# A nanobody against fission yeast U2 snRNP protein B''

A helical surface that mixes oily and polar groups poses a chemical problem: a binder has to cover methionine, leucine and aromatic rings without stranding the nearby charges and backbone groups away from water. This is the kind of site a nanobody meets on the probable U2 small nuclear ribonucleoprotein B'' of Schizosaccharomyces pombe.

Target sequence: MNQNTLYVNNLNDKINKNDLRTALYMLFSTYGTVVDIVALKTPKMRGQAHVVFFDPSAAAIAMKALKNFIFFGKEMKIQYAHSKSKIIERIVAENDSRGPLKRLRDEADLE

Starting nanobody: QLQLVESGGGLVQPGGSLRLSCEASGFTSSILIMGWYRQAPGKQRELVAFIFSSGIINYADSVKGRFTISRDNAKNTVYLQMNSLRPEDTAIYYCATVMRASRYTDRLVSYWGKGTPVTVSS

Predicted structure:
């Protein structure tokens, strides 16, 4: 499997979103370069996350190494994500964290 | 430039103790997590423990009850007290941090120290 994105579920949903993202980043960075972590606390997405690696080989190593891993008291379930671009695009659209004027201004400051 | 300076490694007999420390300097944003990894020869690198600035902690099962992680936020220093050391704890121990890449983004970045070797005598 040459997928670079892992789907992780059965996560402790009492951990706030920012702490969960940060902790997953720490854990999965063990196995390679993590490009992004998407974790939402909506009713549909609670206890779930997507971990995006730069290299598919790192994703494969992580999946094998973290089989049955207990994370904050719960056994993580890990599988390859369906499609990186479709899943990420849908999550970003549902979250809609970009306001038109403020986001454009912030992006201009960065650029 | 963020720098991570590890100390406290060395040679110790089984059953002994060591205290590792790691001081972070040169950072431009808040350090969200500080923690420790280790890698033994011929083995995959593994997470040992980490601690949030809030004090929330996670330990690997293999070290629970023997190792204690703590953090001094004012000094941006993380400590790992290692008690009841065993030969299988022999590894290079790496300090690591997680922080935001910049004040304008939610992207995360990690930084790793050079590592400090720990040998529990054979």
């Amino acid at each position: 499997m040459n997928q670079n994105t892992l789907y992780v579920n059965n996560l402790n949903d009492k951990i706030n979103k920012n702490d969960l993202r940060t902790a997953l980043y720490m854990l999965f960075s063990t196995y390679g370069t993590v490009v992004d972590i998407v974790a939402l606390k909506t009713p549909k997405m609670r206890g779930q996350a997507h971990v995006v690696f730069f290299d598919p080989s790192a994703a494969a190593i992580a999946m094998k190494a973290l089989k049955n891993f207990i994370f904050f008291g719960k056994e993580m379930k890990i599988q390859y994500a369906h499609s990186k671009s479709k899943i990420i695009e849908r999550i970003v659209a549902e979250n809609d964290s970009r306001g038109p004027l403020k986001r454009l201004r912030d992006e201009a400051d960065l650029e | 430039q963020l720098q991570l300076v590890e100390s406290g490694g060395g040679l110790v007999q089984p059953g002994g103790s060591l205290r590792l420390s790691c001081e972070a300097s040169g950072f431009t944003s808040s350090i969200l997590i500080m923690g420790w990894y280790r890698q033994a020869p011929g083995k995959q690198r593994e997470l040992v423990a980490f601690i949030f600035s809030s004090g929330i902690i996670n330990y690997a099962d293999s070290v629970k009850g023997r190792f204690t992680i703590s953090r001094d936020n004012a000094k941006n220093t993380v400590y790992l007290q290692m008690n009841s050391l065993r030969p299988e704890d022999t590894a290079i121990y790496y300090c690591a941090t997680v922080m935001r890449a910049s004040r304008y983004t939610d992207r995360l970045v990690s930084y790793w120290g050079k590592g400090t070797p720990v040998t529990v005598s054979s």

Every structure and every change in binding described here is predicted, not measured. Residues are numbered sequentially along each chain, without an antibody numbering scheme. Mutations are always in the nanobody, and each variant is built on and compared with the working design, the best one so far.

1. What does F50L do in CDR2? Predicted stability stays about the same, so the starting nanobody remains the working design. F50 lies against target A23, M26, F71 and F72, while the smaller leucine reaches only M26 and F72. Binder N58 picks up target F71, which may offset the loss.

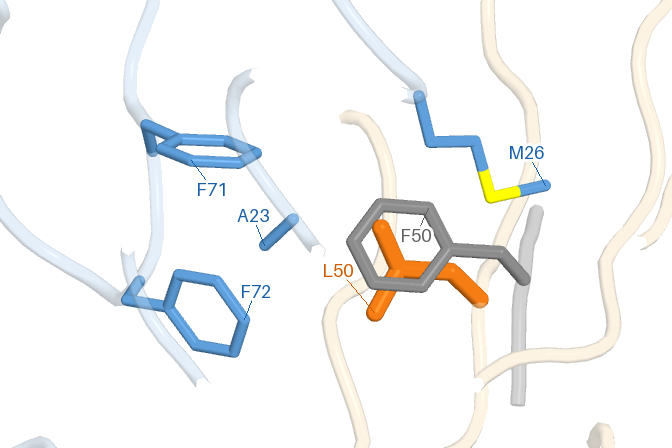
F50L beside target A23, M26, F71 and F72, with the old side chain gray, the new one orange and target residues blue. Here and below, any dashes link polar atoms that lie close in one sampled model; a bond that most other predictions lack is treated as absent in the text.

2. How does I33S in CDR1 fare? It makes little predicted difference and is not kept. Isoleucine covers target T22, A23 and M26, whereas serine only grazes T22 and M26. Hydrogen bonds appear elsewhere, including one from binder S54 to target D19, and may compensate for the lost packing.

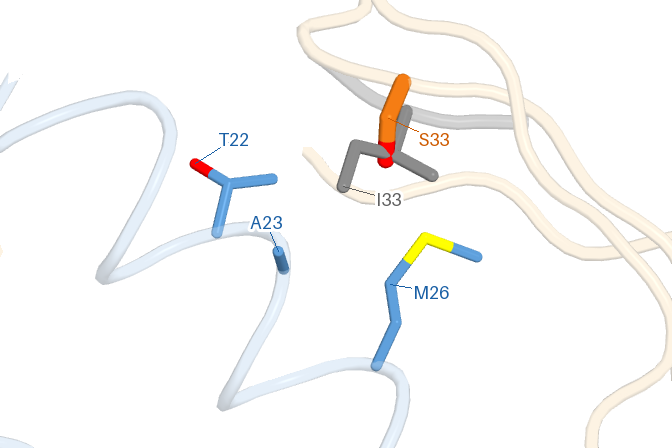
I33S with target T22, A23 and M26.

3. What happens with G35F, also in CDR1? It is predicted to destabilize the complex greatly, and glycine stays. G35 sits just within reach of target M26. The variant yields no reliable binding geometry, so there are no new contacts to inspect, but a ring here plausibly crowds either that methionine or the nanobody's own side chains.

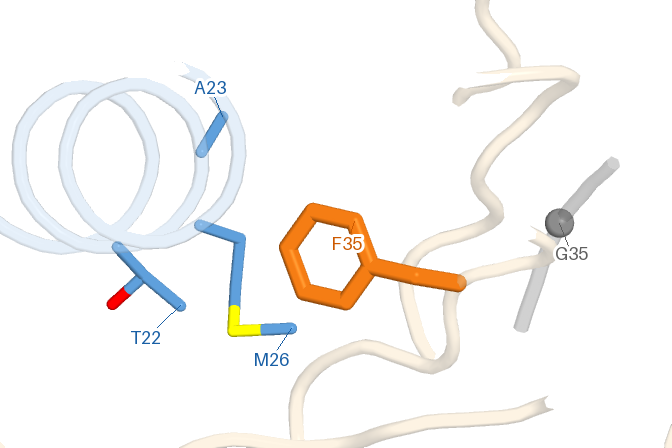
G35F with target T22, A23 and M26.

4. What about L108F in CDR3? This mutation is predicted to destabilize the complex and is dropped. Both side chains rest on target R21, T22 and Y25, with a hydrogen bond from the binder backbone to Y25. Nearby, binder D106 trades its backbone hydrogen bond to target R21 for a salt bridge. These contacts do not explain the setback.

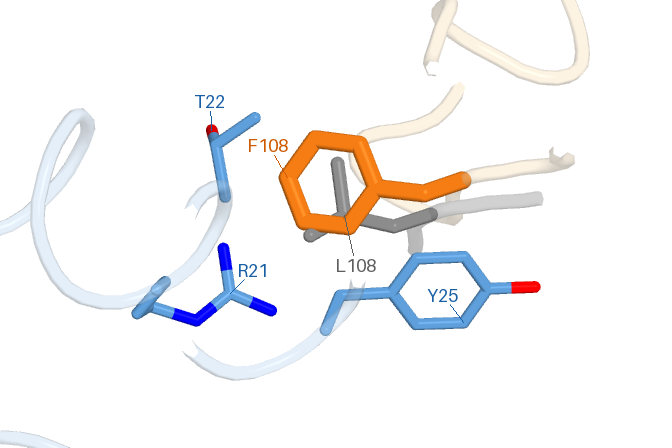
L108F with target R21, T22 and Y25.

5. Does Y104R in CDR3 change anything? Modelled stability is essentially unchanged, and tyrosine stays. Y104 has no lasting partner, while arginine forms a salt bridge with target E107, which binder S102 also contacts. An ion pair near the end of the target chain may barely repay the cost of shedding water.

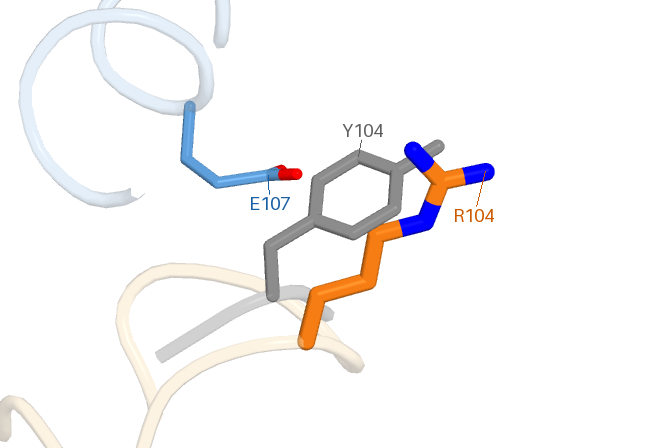
Y104R with target E107, the old binder laid onto the new pose.

6. What comes of N58Y+M99R+D106Q? The combination is predicted to stabilize the complex and becomes the working design. In CDR2, N58 touches only target F72, whereas tyrosine spans F69, F71 and F72. In CDR3, position 99 has no steady partner before or after, and position 106 keeps its backbone hydrogen bond to target R21. Binder R45 also gains a hydrogen bond to the backbone of target S29. A ring joining an aromatic cluster is an appealing explanation, but no single mutation can take the credit.

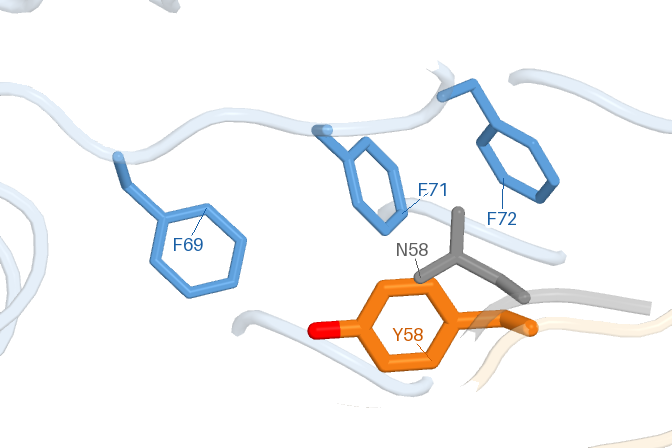
N58Y with target F69, F71 and F72.

7. How does I57T+Y58N+L108F compare? It is predicted to destabilize the complex and is set aside. Binder position 57 only brushes target F72 either way. N58 gives up target F69 but hydrogen-bonds to the F72 backbone, and F108 adds contact with target T22 and a backbone hydrogen bond to Y25. The nanobody shifts, losing framework contacts at target S29 and T30. Since L108F is unfavorable alone, it may contribute here too.

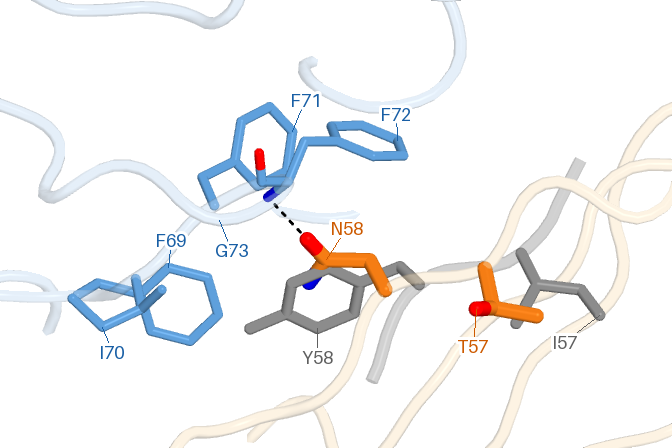
Y58N and I57T with target F69, I70, F71, F72 and G73.

8. What does S110M bring to CDR3? The prediction is about level, so serine stays. S110 leans on target Y25, and methionine extends to M26 as well. The nanobody repositions, bringing its L2 and T28 against target E111, yet the wider contact brings no clear benefit.

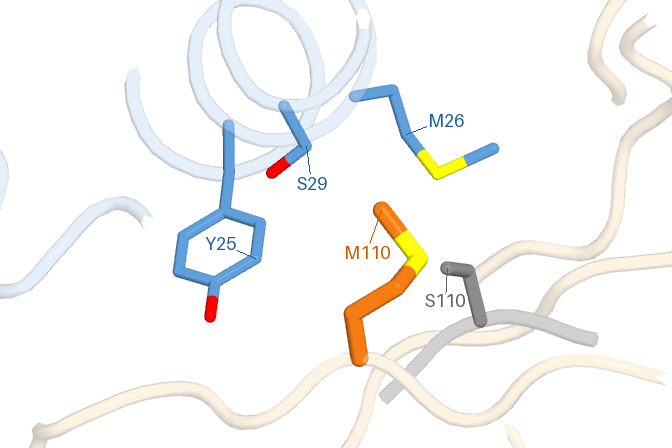
S110M with target Y25, M26 and S29.

9. Does T105S in CDR3 matter? It is predicted to be roughly neutral and is not retained. Neither threonine nor serine holds on to the target, so removing the methyl group probably costs little. New contacts from binder R107 to target N95, and from binder S110 to target R98, do not tip the balance.

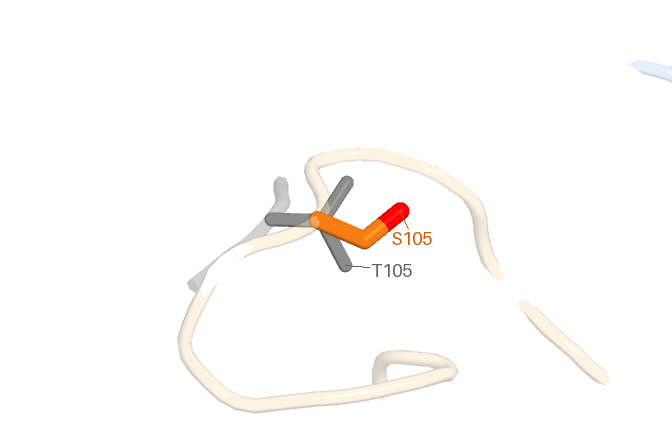
T105S, the old binder laid onto the new pose, with no target residue close enough to draw.

10. And R107H, in the same loop? Computed stability hardly moves, and arginine stays. R107 has no steady partner, while histidine hydrogen-bonds to target N95, R98 and the V35 backbone. Binder Y37 meanwhile loses its contact with target T30. The new bonds may largely replace ones otherwise made with water.

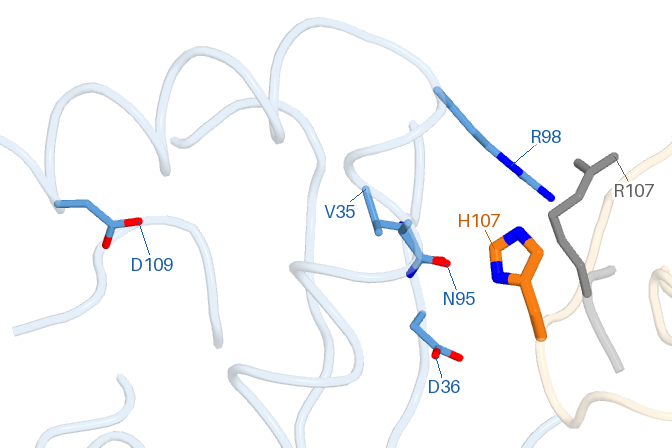
R107H with target V35, D36, N95, R98 and D109.

11. Where does F52L+Y58N+Q106D lead? Predicted stability is about equal, and the working design stands. In CDR2, L52 keeps target D19 but lets go of T22 and A23, while N58 retreats to target F72 alone. Position 106 retains its backbone bond to target R21. Binder S54 and I56 now engage target D19, perhaps in compensation. Undoing N58Y and D106Q without a clear penalty cautions against treating either as essential.

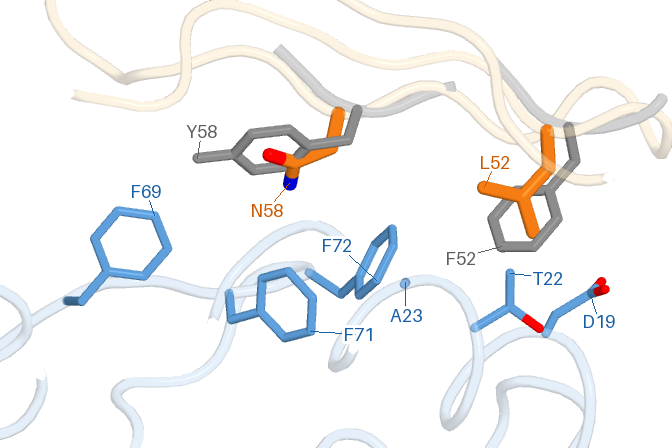
F52L and Y58N with target D19, T22, A23, F69, F71 and F72.

12. What is the effect of T105H? It is predicted neither to stabilize nor to destabilize the complex appreciably, and is not kept. Threonine has no lasting contact, and histidine merely skims target E94 and R98. Binder R103 and Y104 gain contacts near the target's C terminus, again to little effect.

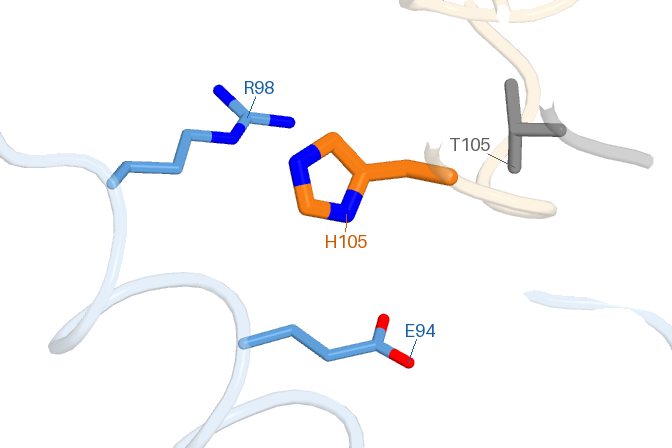
T105H with target E94 and R98, the old binder laid onto the new pose.

13. How does the complex respond to I33Y+I57E+Q106D? These mutations are predicted to destabilize it severely and are discarded. Y33 touches target T22 and M26 just as isoleucine does, and E57 loses a faint contact with target F72. D106 keeps its bond to target R21 and adds hydrogen bonds along the target backbone from L101 to R105. However, the nanobody shifts, and its Y37 and R45 lose their hydrogen bonds to the backbone of target M26 and S29. A bulky tyrosine may be disturbing the fit against the helix, though the mutations are not separated here.

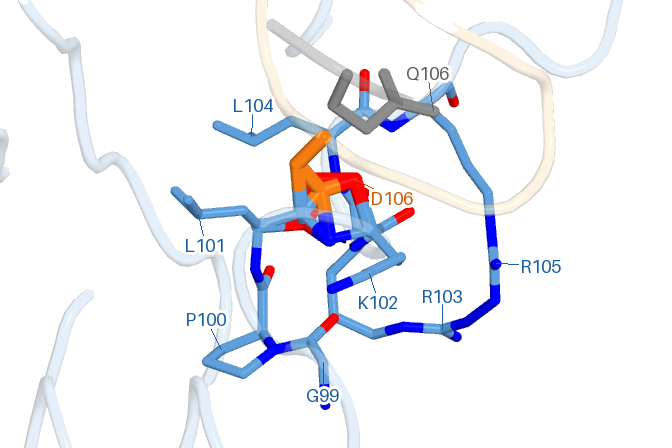
Q106D with the target stretch from G99 to R105.

14. What does L32P do in CDR1? It is predicted to stabilize the complex slightly and joins the working design. Leucine rests on target T22, whereas proline has no steady contact, and binder Y37 and R45 both lose contacts with target T30. These losses cannot explain a gain. Proline restricts the backbone and might help preshape the loop, but that is conjecture.

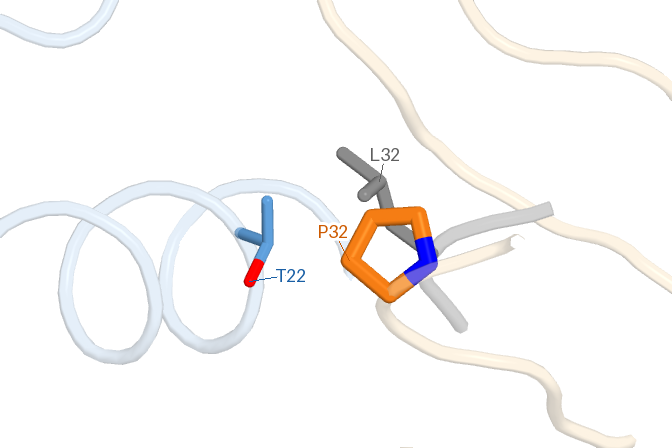
L32P with target T22.

15. How does T105S behave with P32 in place? It again leaves predicted stability about where it was, and threonine stays. Neither residue engages the target. The nanobody moves so that its L47 meets target M26, its L108 exchanges target T22 for I37, and its R107 approaches the like charge of target R103. These effects may cancel.

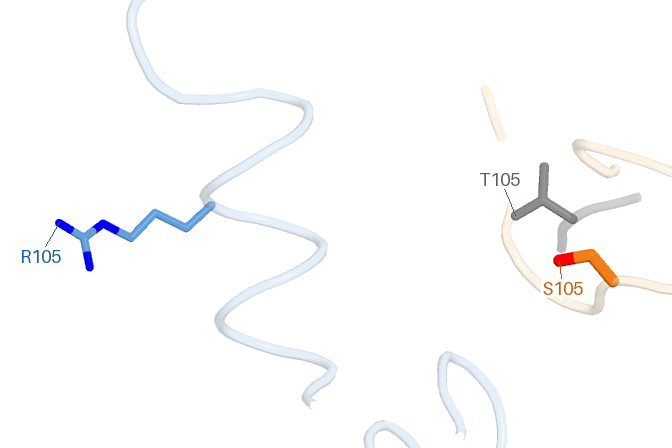
T105S with target R105.

16. What about G35I? It is predicted to destabilize the complex greatly, so glycine remains. In place of glycine's glancing contact with target M26, there is no dependable bound arrangement at all. With both an aromatic and a branched side chain faring this way, lack of room is the likely cause.

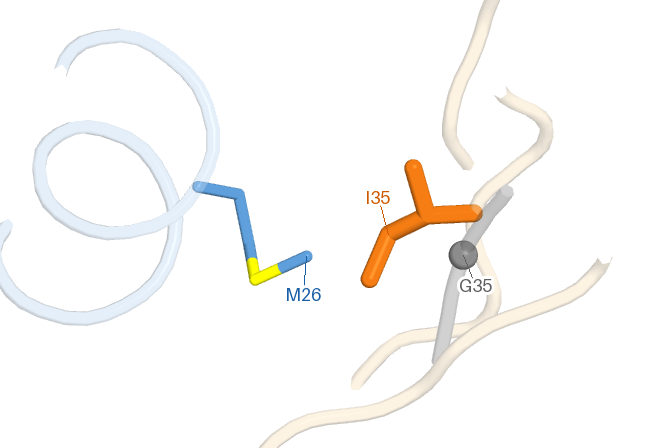
G35I with target M26.

17. Does L108M alter the picture? The modelled complex is about as stable as before, and leucine is retained. L108 covers target R21, T22 and Y25, while methionine keeps only Y25. As the nanobody shifts, its framework gains contacts with target T30 and Y31, and its Y58 loses target F69. A flexible chain may be easier to accommodate here than the rigid ring of phenylalanine.

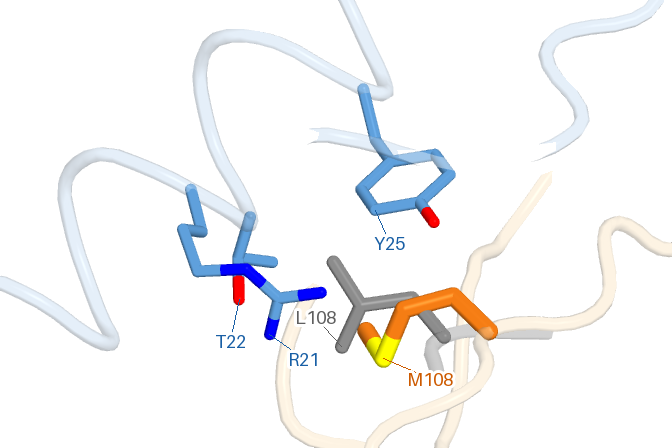
L108M with target R21, T22 and Y25.

18. What follows from I56R in CDR2? It is predicted to stabilize the complex and is carried forward. Isoleucine scarcely reaches target F72, but arginine lies against it, and binder L47 gains contact with target M26. Arginine's long chain and flat, positively charged tip both suit an aromatic ring, which may account for the gain.

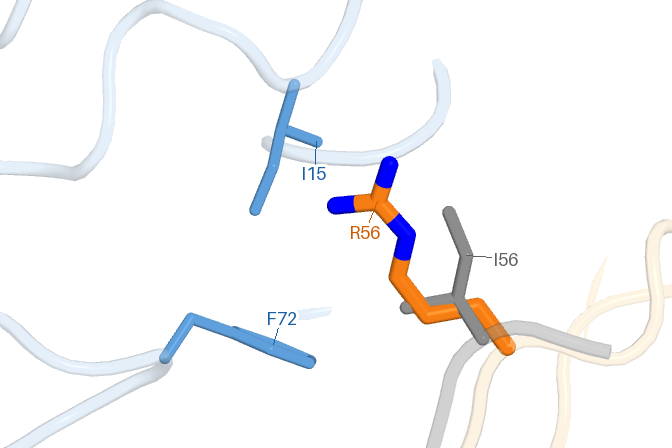
I56R with target I15 and F72.

The best design overall carries L32P+I56R+N58Y+M99R+D106Q. Its interface is modelled with confidence, and its complex is predicted to be far more stable than the starting one.

Final nanobody: QLQLVESGGGLVQPGGSLRLSCEASGFTSSIPIMGWYRQAPGKQRELVAFIFSSGRIYYADSVKGRFTISRDNAKNTVYLQMNSLRPEDTAIYYCATVRRASRYTQRLVSYWGKGTPVTVSS

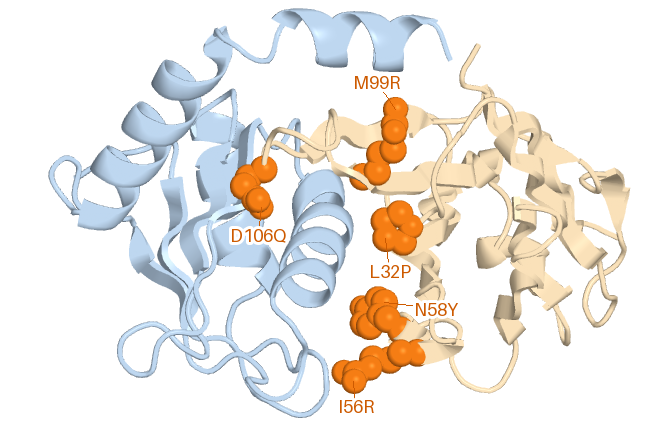
The whole final complex, with the target pale blue, the binder pale orange and the side chains that differ from the start as orange spheres.

So what does this target want? The predictions favor a mostly hydrophobic cover over the helix around target M26, supplied by binder I33, Y37, L47, F50 and V98, with L108 and S110 against target Y25. Hydrogen bonds complete the fit: framework Y37, Q44 and R45 reach the target backbone, and the backbone of binder position 106 meets target R21. At the target's F69, F71 and F72 cluster, the predictions favor long or flat CDR2 side chains. The evidence is clearest for arginine at 56, while tyrosine at 58 is supported only as part of a combination. Proline at 32 adds a slight predicted benefit.

The predictions also favor keeping glycine at binder position 35 and an aliphatic side chain at 108, although smaller residues are tolerated at 33 and 50. They argue against bulk at 35, phenylalanine at 108 and the combination I33Y+I57E+Q106D. Extra CDR3 contacts with the target's C-terminal stretch bring no predicted gain in any variant that makes them.